# Fitting a minibinder to a DnaA N-terminal domain-containing protein

The binder covers a largely helical surface of the DnaA N-terminal domain-containing protein from Caldibacillus debilis. Two tryptophans and a phenylalanine form an aromatic patch there, next to a more polar stretch with serines and a short loop. All structures and binding outcomes here are computed predictions, with no measurements behind them.

Target sequence: MAVAETEWKDIWQELESLKRENKYLRNLLDVTLDKVVEIERRINRVEEKVNPGLELYYRENKGIGYAGKYNFEQIDESARELIKSLFYEAAKKISSPSFETWFTGTITDARLTEDLLIIYANNDFGRDWLETNYSDLIHEIVAKFLQREVQIQFVMDR

Starting minibinder, 83 residues: PSDEEVLRALKKLIADEAEGIFQKFLRDGLSEEEVKELIAEAKAYLMEKVSKVKNEEIKSFLTGMVIGKLGDVLFDARKILNQ

The predicted pose of the binder on its target:
């Protein structure tokens, strides 16, 4: 009983600490999400008029951490235009924070052969997340760009 | 608890909090500002939990998941409000 009571005291102290800090961090999240939302509005209006490479450049200039300075030169030339199109279309269909976290913040290279697109990720959690949550979206966009289906593999970048 | 147990528990907590906000939005007809307020509260709660994770790779991933999932809630809510 005394041992269980000690463990419950730790939980109760943790809950109280979280409640007090809730208000402190609320403004930081709101400001960050407001900036993300404002940039998303601007990007939705601009995306119809700007090529995919310039679109990512504009997002970086708005102060979003992962956004804007994606260097498409790091992508193998076999897949470079495909990845530009993938990023352009994906950014329209998912939130800017998710796009920056899982696409620009995770994908480091891609290579396309006739039947296979290999997408390289900079971390294993990100690789798994892309495969689990975005595989269908990526297949749809890739198939539309290529006008055919290809196999897609998500691998760790060496 | 092990790193795997921490990861599993926090992944579930993050997903459940984001889904909870979205379902409340749908159920109660919340405004965009009310959704933002719930997101702010959830981020504060979730980031405190994530900040205690010792494994830096897991912490980095969960941080990205918090930001992404809560951003998705606002994005999805706006799509409905703008229809």
């Amino acid at each position: 009983m005394a041992v269980a009571e000690t463990e419950w005291k730790d939980i109760w102290q943790e809950l109280e600490s979280l409640k007090r800090e809730n208000k402190y961090l609320r403004n930081l999240l709101d400001v960050t999400l407001d900036k993300v939302v404002e940039i998303e509005r601007r990007i939705n209006r601009v995306e119809e008029k700007v090529n995919p490479g310039l679109e990512l450049y504009y997002r970086e200039n708005k102060g979003i951490g992962y956004a804007g300075k994606y260097n498409f030169e790091q992508i193998d030339e076999s897949a470079r235009e495909l990845i530009k199109s993938l990023f352009y279309e994906a950014a329209k269909k998912i939130s800017s924070p998710s796009f920056e976290t899982w696409f620009t913040g995770t994908i480091t290279d891609a290579r396309l052969t006739e039947d296979l697109l290999i997408i390289y990720a900079n971390n294993d959690f990100g690789r798994d997340w892309l495969e689990t949550n975005y595989s269908d979206l990526i297949h749809e966009i890739v198939a539309k760009f290529l006008q055919r289906e290809v196999q897609i593999q998500f691998v760790m970048d060496r | 608890p092990s790193d795997e147990e921490v990861l599993r528990a926090l992944k579930k907590l993050i997903a459940d909090e984001a889904e909870g906000i979205f379902q409340k939005f749908l159920r109660d007809g919340l405004s965009e500002e009310e959704v933002k307020e719930l997101i702010a509260e959830a981020k504060a709660y979730l980031m405190e939990k994530v900040s205690k994770v010792k494994n830096e790779e897991i912490k980095s991933f969960l941080t990205g998941m918090v930001i992404g999932k809560l951003g998705d809630v606002l994005f999805d809510a706006r799509k409905i409000l703008n229809q």

The aromatic patch is the target's W102, F125 and W129, and the neighbouring stretch runs from K93 to S98. The binder meets both mainly through helix 3. Each trial makes one mutation in the parent sequence, the best design up to that point.

## Trial 1

Would you keep or drop the variant with K to R at position 43?

Result: Keep it; predicted binding improves. In binder helix 2, K43 has no steady target contact, whereas R43 grazes the target's E47 and N51, and the pose shifts. Arginine's broad, charged tip may suit these polar neighbours, though such light contact is a thin explanation. R43 is carried forward.

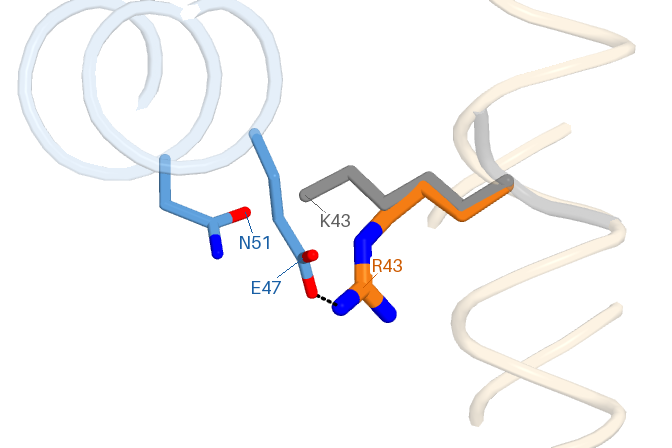
K to R at position 43, with the old side chain in gray, the new one in orange and target residues E47 and N51 in blue. Throughout, dashed lines are the polar contacts of just the one model drawn; the text goes by what most predictions agree on, which may be fewer bonds.

## Trial 2

Does M to L at position 65 make a stronger or weaker binder than the parent sequence?

Result: Stronger, by prediction. From helix 3, M65 rests against the target's W129. L65 reaches both W102 and W129 in a shifted pose, suggesting that a compact, branched side chain fits these rings better than flexible methionine. L65 joins the parent sequence.

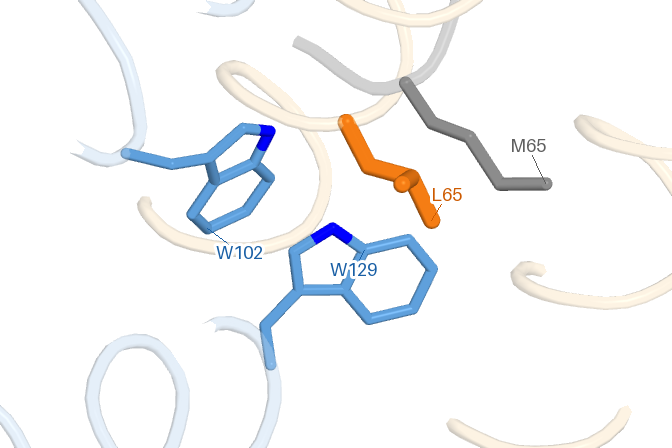
M to L at position 65, with target residues W102 and W129.

## Trial 3

Is F to V at position 75 a gain-of-affinity mutation?

Result: No, it sharply reduces predicted affinity. F75, in helix 3, lies against the target's K93, I94 and S95. The valine variant cannot be placed reliably on the target. Valine is still hydrophobic, but probably too short to cover this stretch.

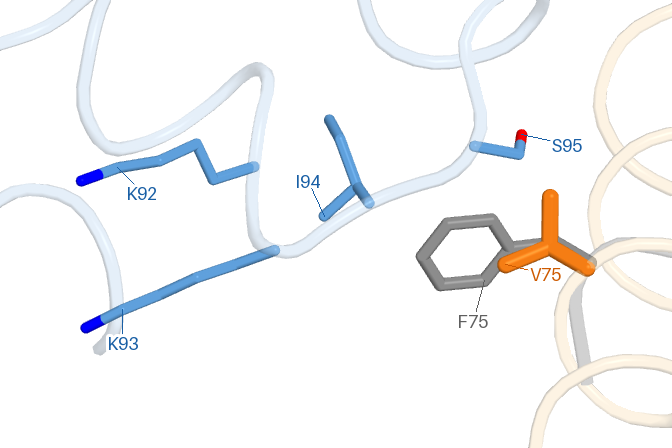
F to V at position 75, overlaid on the parent's pose beside target residues K92, K93, I94 and S95.

## Trial 4

What's the likely effect of F to S at position 75?

Result: Likely a large loss in predicted binding. Serine removes the ring that covers the target's K93 to S95, and no dependable pose emerges. Since small polar and small nonpolar replacements both fare badly, phenylalanine's broad surface seems to matter. F75 stays.

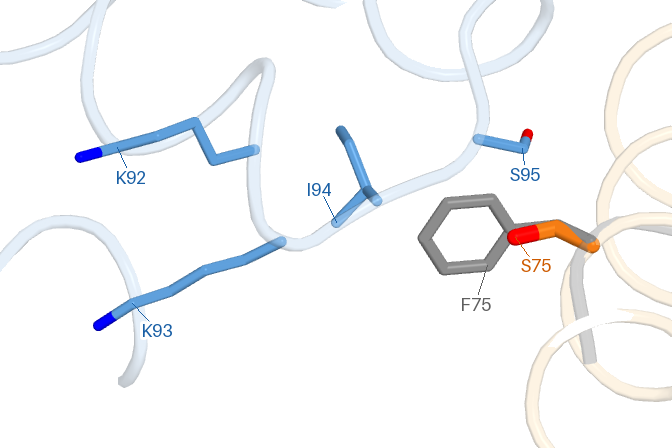
F to S at position 75, overlaid on the parent's pose beside target residues K92, K93, I94 and S95.

## Trial 5

Would dropping F to I at position 61 from the panel mean missing a better binder?

Result: No, drop it; computed binding declines steeply. F61, in helix 3, touches all of the target's aromatic patch: W102, F125 and W129. With isoleucine, the binder's placement becomes uncertain. A smaller aliphatic group probably cannot bridge these rings as a flat phenyl ring does.

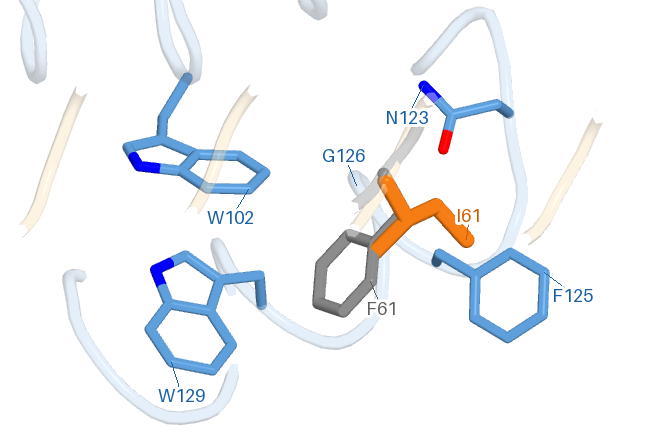
F to I at position 61, overlaid on the parent's pose among target residues including W102, F125 and W129.

## Trial 6

Is the variant with G to S at position 68 a stronger binder?

Result: Yes, it is predicted to be stronger. G68, in helix 3, makes a backbone hydrogen bond to the target's S98. Serine keeps that bond, nestles against S98 and W102, and adds a hydrogen bond to W102. Its small hydroxyl side chain appears to fill spare room while offering a polar partner. S68 is carried forward.

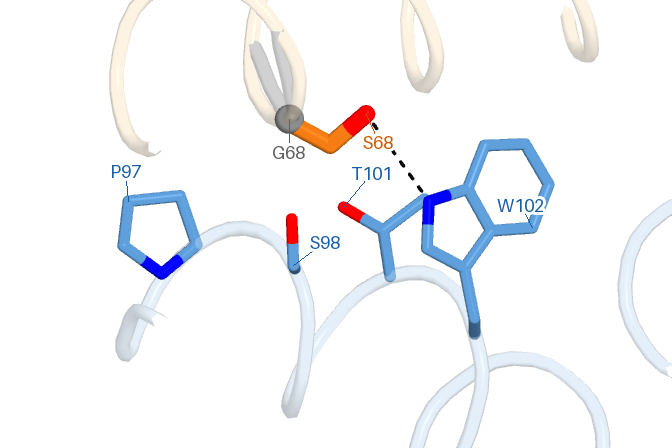
G to S at position 68, with target residues P97, S98, T101 and W102.

## Trial 7

Would you keep or drop the variant with L to F at position 65?

Result: Drop it; modelled binding suffers badly. Phenylalanine still meets the target's W102 and W129, but the pose shifts and binder K69 loses its contact with W129. Binder I67 gains packing with target P97, and binder S68 gains a hydrogen bond to target S98, yet these do not compensate. The rigid ring may crowd a space that fits leucine.

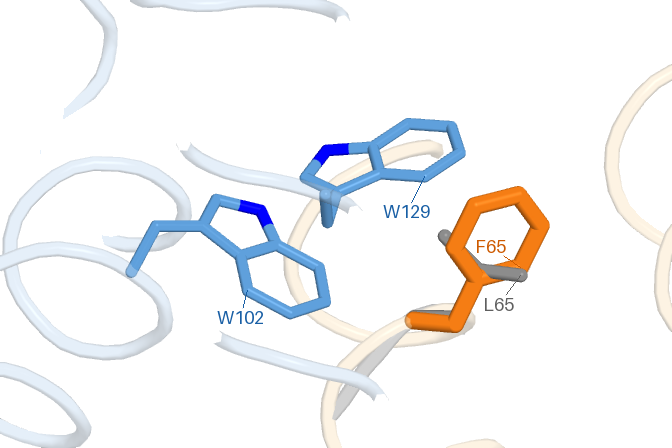
L to F at position 65, with target residues W102 and W129.

## Trial 8

Does S to N at position 60 make a stronger or weaker binder than the parent sequence?

Result: Neither; the prediction puts them about on par. Although position 60 is in helix 3, neither residue contacts the target consistently, which probably explains why the polar exchange matters little. The parent sequence keeps S60.

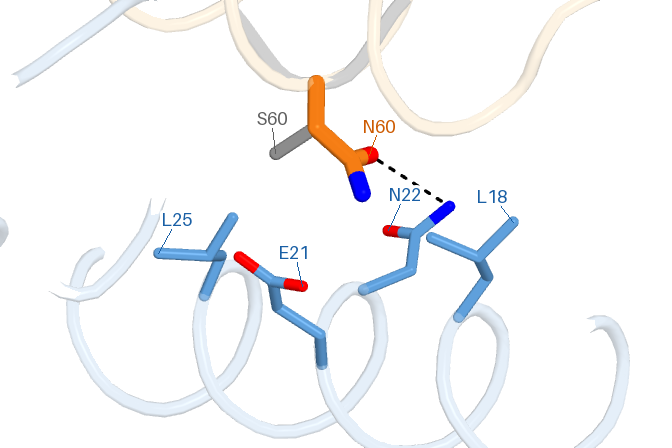
S to N at position 60, with target residues L18, E21, N22 and L25.

## Trial 9

Is L to V at position 7 a gain-of-affinity mutation?

Result: No, predicted affinity is essentially unchanged. From helix 1, both residues lean on the target's F125, and in the variant binder S68 gains a hydrogen bond to target S98. The shorter aliphatic side chain seems sufficient but offers no advantage, so L7 stays.

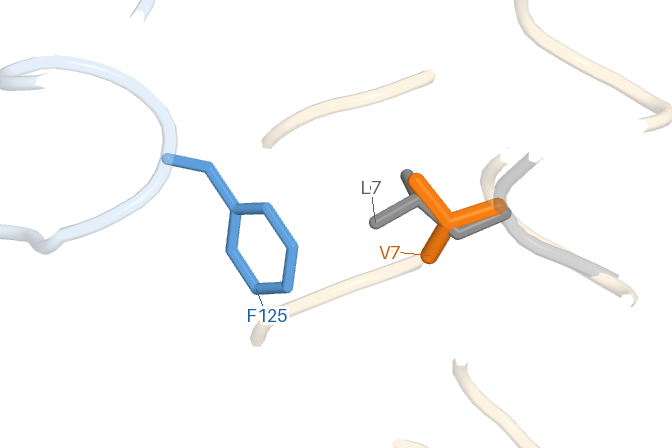
L to V at position 7, with target residue F125.

## Trial 10

What's the likely effect of L to F at position 7?

Result: Likely a loss in computed binding. Phenylalanine keeps leucine's contact with the target's F125, and binder M47 newly touches target G53. These contacts do not explain the decline, though a ring may be harder to accommodate here than leucine or valine.

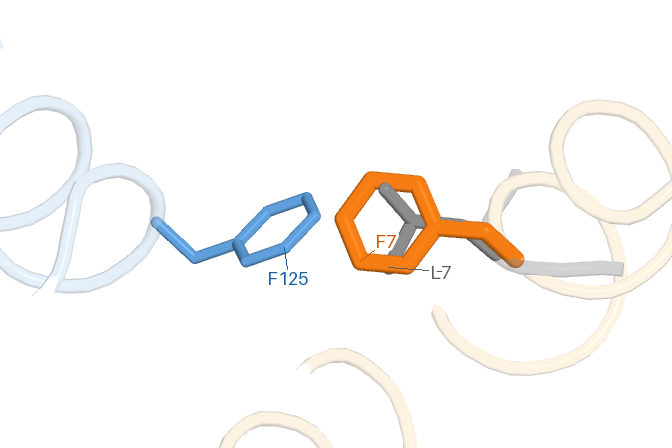
L to F at position 7, with target residue F125.

## Trial 11

Would leaving out K to L at position 69 mean missing a better binder?

Result: No, it is expected to bind about the same. K69, in helix 3, lies along the target's W129, which leucine only brushes. The pose shifts and binder S68 gains a hydrogen bond to target S98. Either the lysine contact contributes little or the changes offset each other. K69 stays.

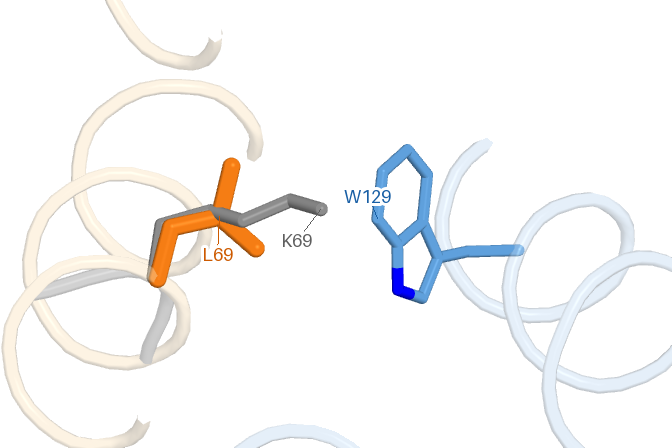
K to L at position 69, with target residue W129.

## Trial 12

Is the variant with G to Y at position 64 a stronger binder?

Result: No, it is predicted to be much weaker. G64, in helix 3, just skims the target's T101 and W102. Tyrosine presses against T101, the pose shifts, and binder S68 loses its packing with target S98. Having no side chain, glycine probably lets the helix approach more closely.

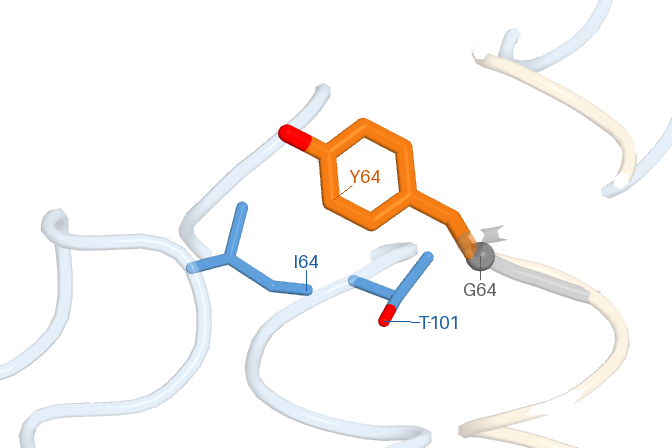
G to Y at position 64, with target residues I64 and T101.

## Trial 13

Would you keep or drop the variant with G to H at position 64?

Result: Drop it; predicted binding suffers. Histidine also replaces glycine's light touch with packing against the target's T101 and moves the pose, while binder S68 gains a hydrogen bond to target S98. The loss is milder than with the larger tyrosine, consistent with limited room here.

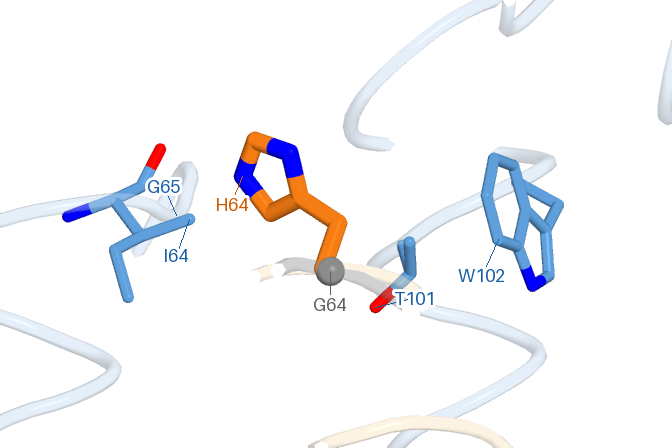
G to H at position 64, with target residues I64, G65, T101 and W102.

## Trial 14

Does I to G at position 67 make a stronger or weaker binder than the parent sequence?

Result: Far weaker, as modelled. I67 only grazes the target's P97 and T101. Glycine makes no lasting contact, and the binder adopts a different pose. So little lost contact hardly accounts for the drop; glycine may instead destabilize helix 3 or remove packing within the binder.

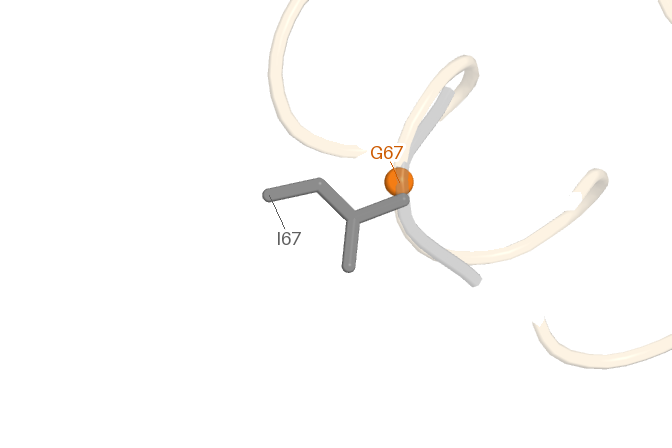
I to G at position 67, with no target residue near enough to be drawn.

## Trial 15

Is I to Y at position 58 a gain-of-affinity mutation?

Result: No, it reduces computed affinity. Both residues reach from helix 3 to the target's F125, but the pose shifts with tyrosine. The contact itself reveals no cause, although the longer ring and its hydroxyl may fit less comfortably than isoleucine.

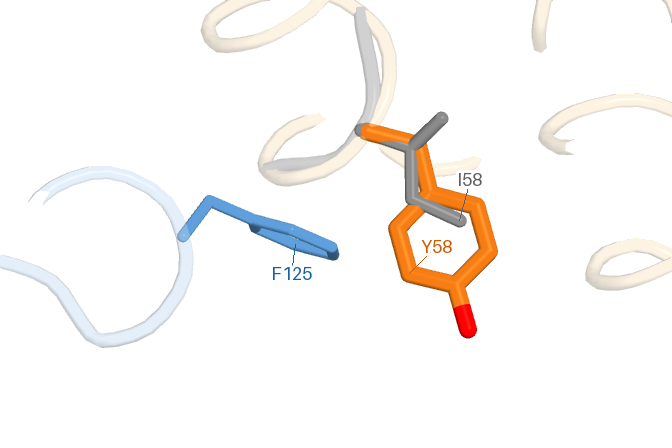
I to Y at position 58, with target residue F125.

## Trial 16

What's the likely effect of L to Y at position 65?

Result: Likely a loss in predicted binding. Tyrosine retains contact with the target's W102 and W129 in a shifted pose. Binder K69 loses target W129, while binder S68 gains a hydrogen bond to target S98. Crowding is again plausible, but the contacts do not show why tyrosine costs less than phenylalanine.

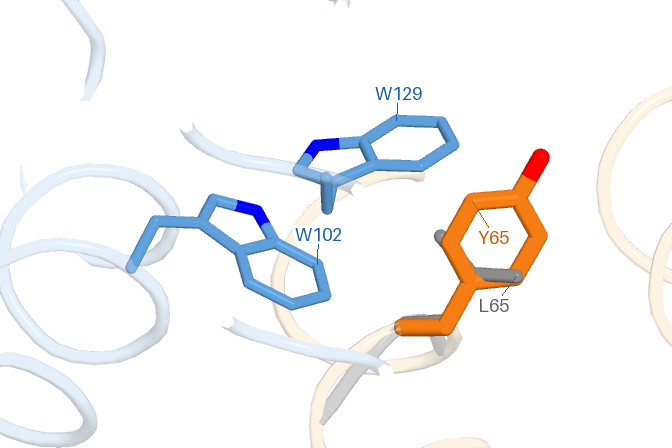
L to Y at position 65, with target residues W102 and W129.

## Trial 17

Would dropping D to P at position 72 from the panel mean missing a better binder?

Result: No, drop it; modelled binding falls sharply. D72, in helix 3, forms hydrogen bonds with the target's S95 and S98, and the proline variant has no trustworthy pose. Proline lacks aspartate's hydrogen-bonding side chain and tends to kink helices, so either effect could be responsible.

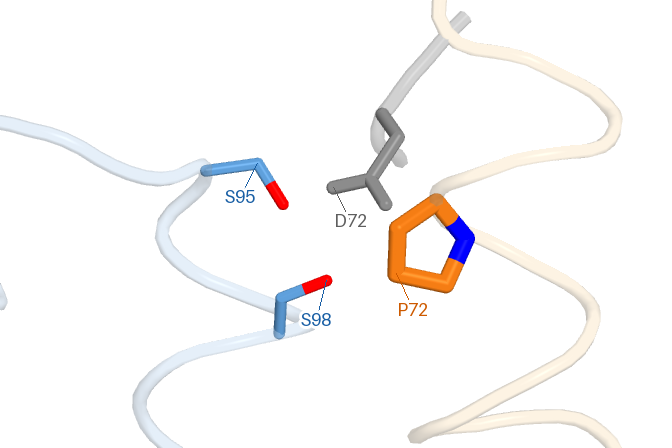
D to P at position 72, overlaid on the parent's pose beside target residues S95 and S98.

## Trial 18

Is the variant with L to W at position 65 a stronger binder?

Result: No, it is predicted to be far weaker. Leucine sits against the target's W102 and W129, whereas tryptophan leaves the arrangement of the complex in doubt. Like the other aromatic replacements here, it is probably too bulky.

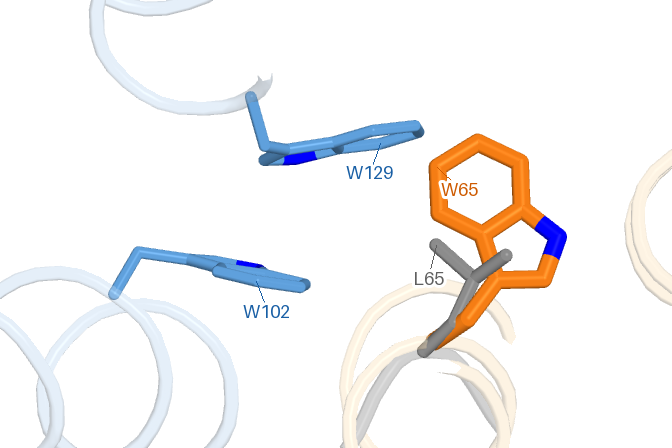
L to W at position 65, overlaid on the parent's pose beside target residues W102 and W129.

## Which design comes out best?

The best design combines K to R at position 43, M to L at position 65 and G to S at position 68. It is predicted to bind far better than the starting design, and its interface is modelled with confidence.

Final sequence: PSDEEVLRALKKLIADEAEGIFQKFLRDGLSEEEVKELIAEARAYLMEKVSKVKNEEIKSFLTGLVISKLGDVLFDARKILNQ

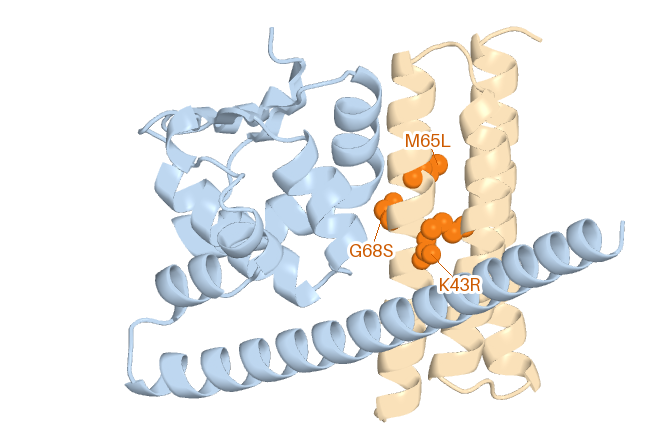
The whole final complex, with the target in pale blue, the binder in pale orange and the side chains that differ from the start as orange spheres.

## What does this target want from a binder?

The predictions favor an intact helix 3 whose side chains match the target in size as well as chemistry. Against the target's aromatic patch, they favor phenylalanine at binder position 61, leucine at 65, isoleucine at 58, and leucine or valine at 7 in helix 1. Toward the target's serines and loop, they favor a hydrogen-bonding serine at binder position 68, aspartate at 72 and a broad phenylalanine at 75. Arginine at 43 helps at the margin, while the exchanges tried at 60 and 69 make little difference.

They argue against aromatic rings at binder positions 7, 58 and 65, bulk in place of G64, smaller side chains at 61 and 75, and helix-disrupting residues such as glycine at 67 or proline at 72.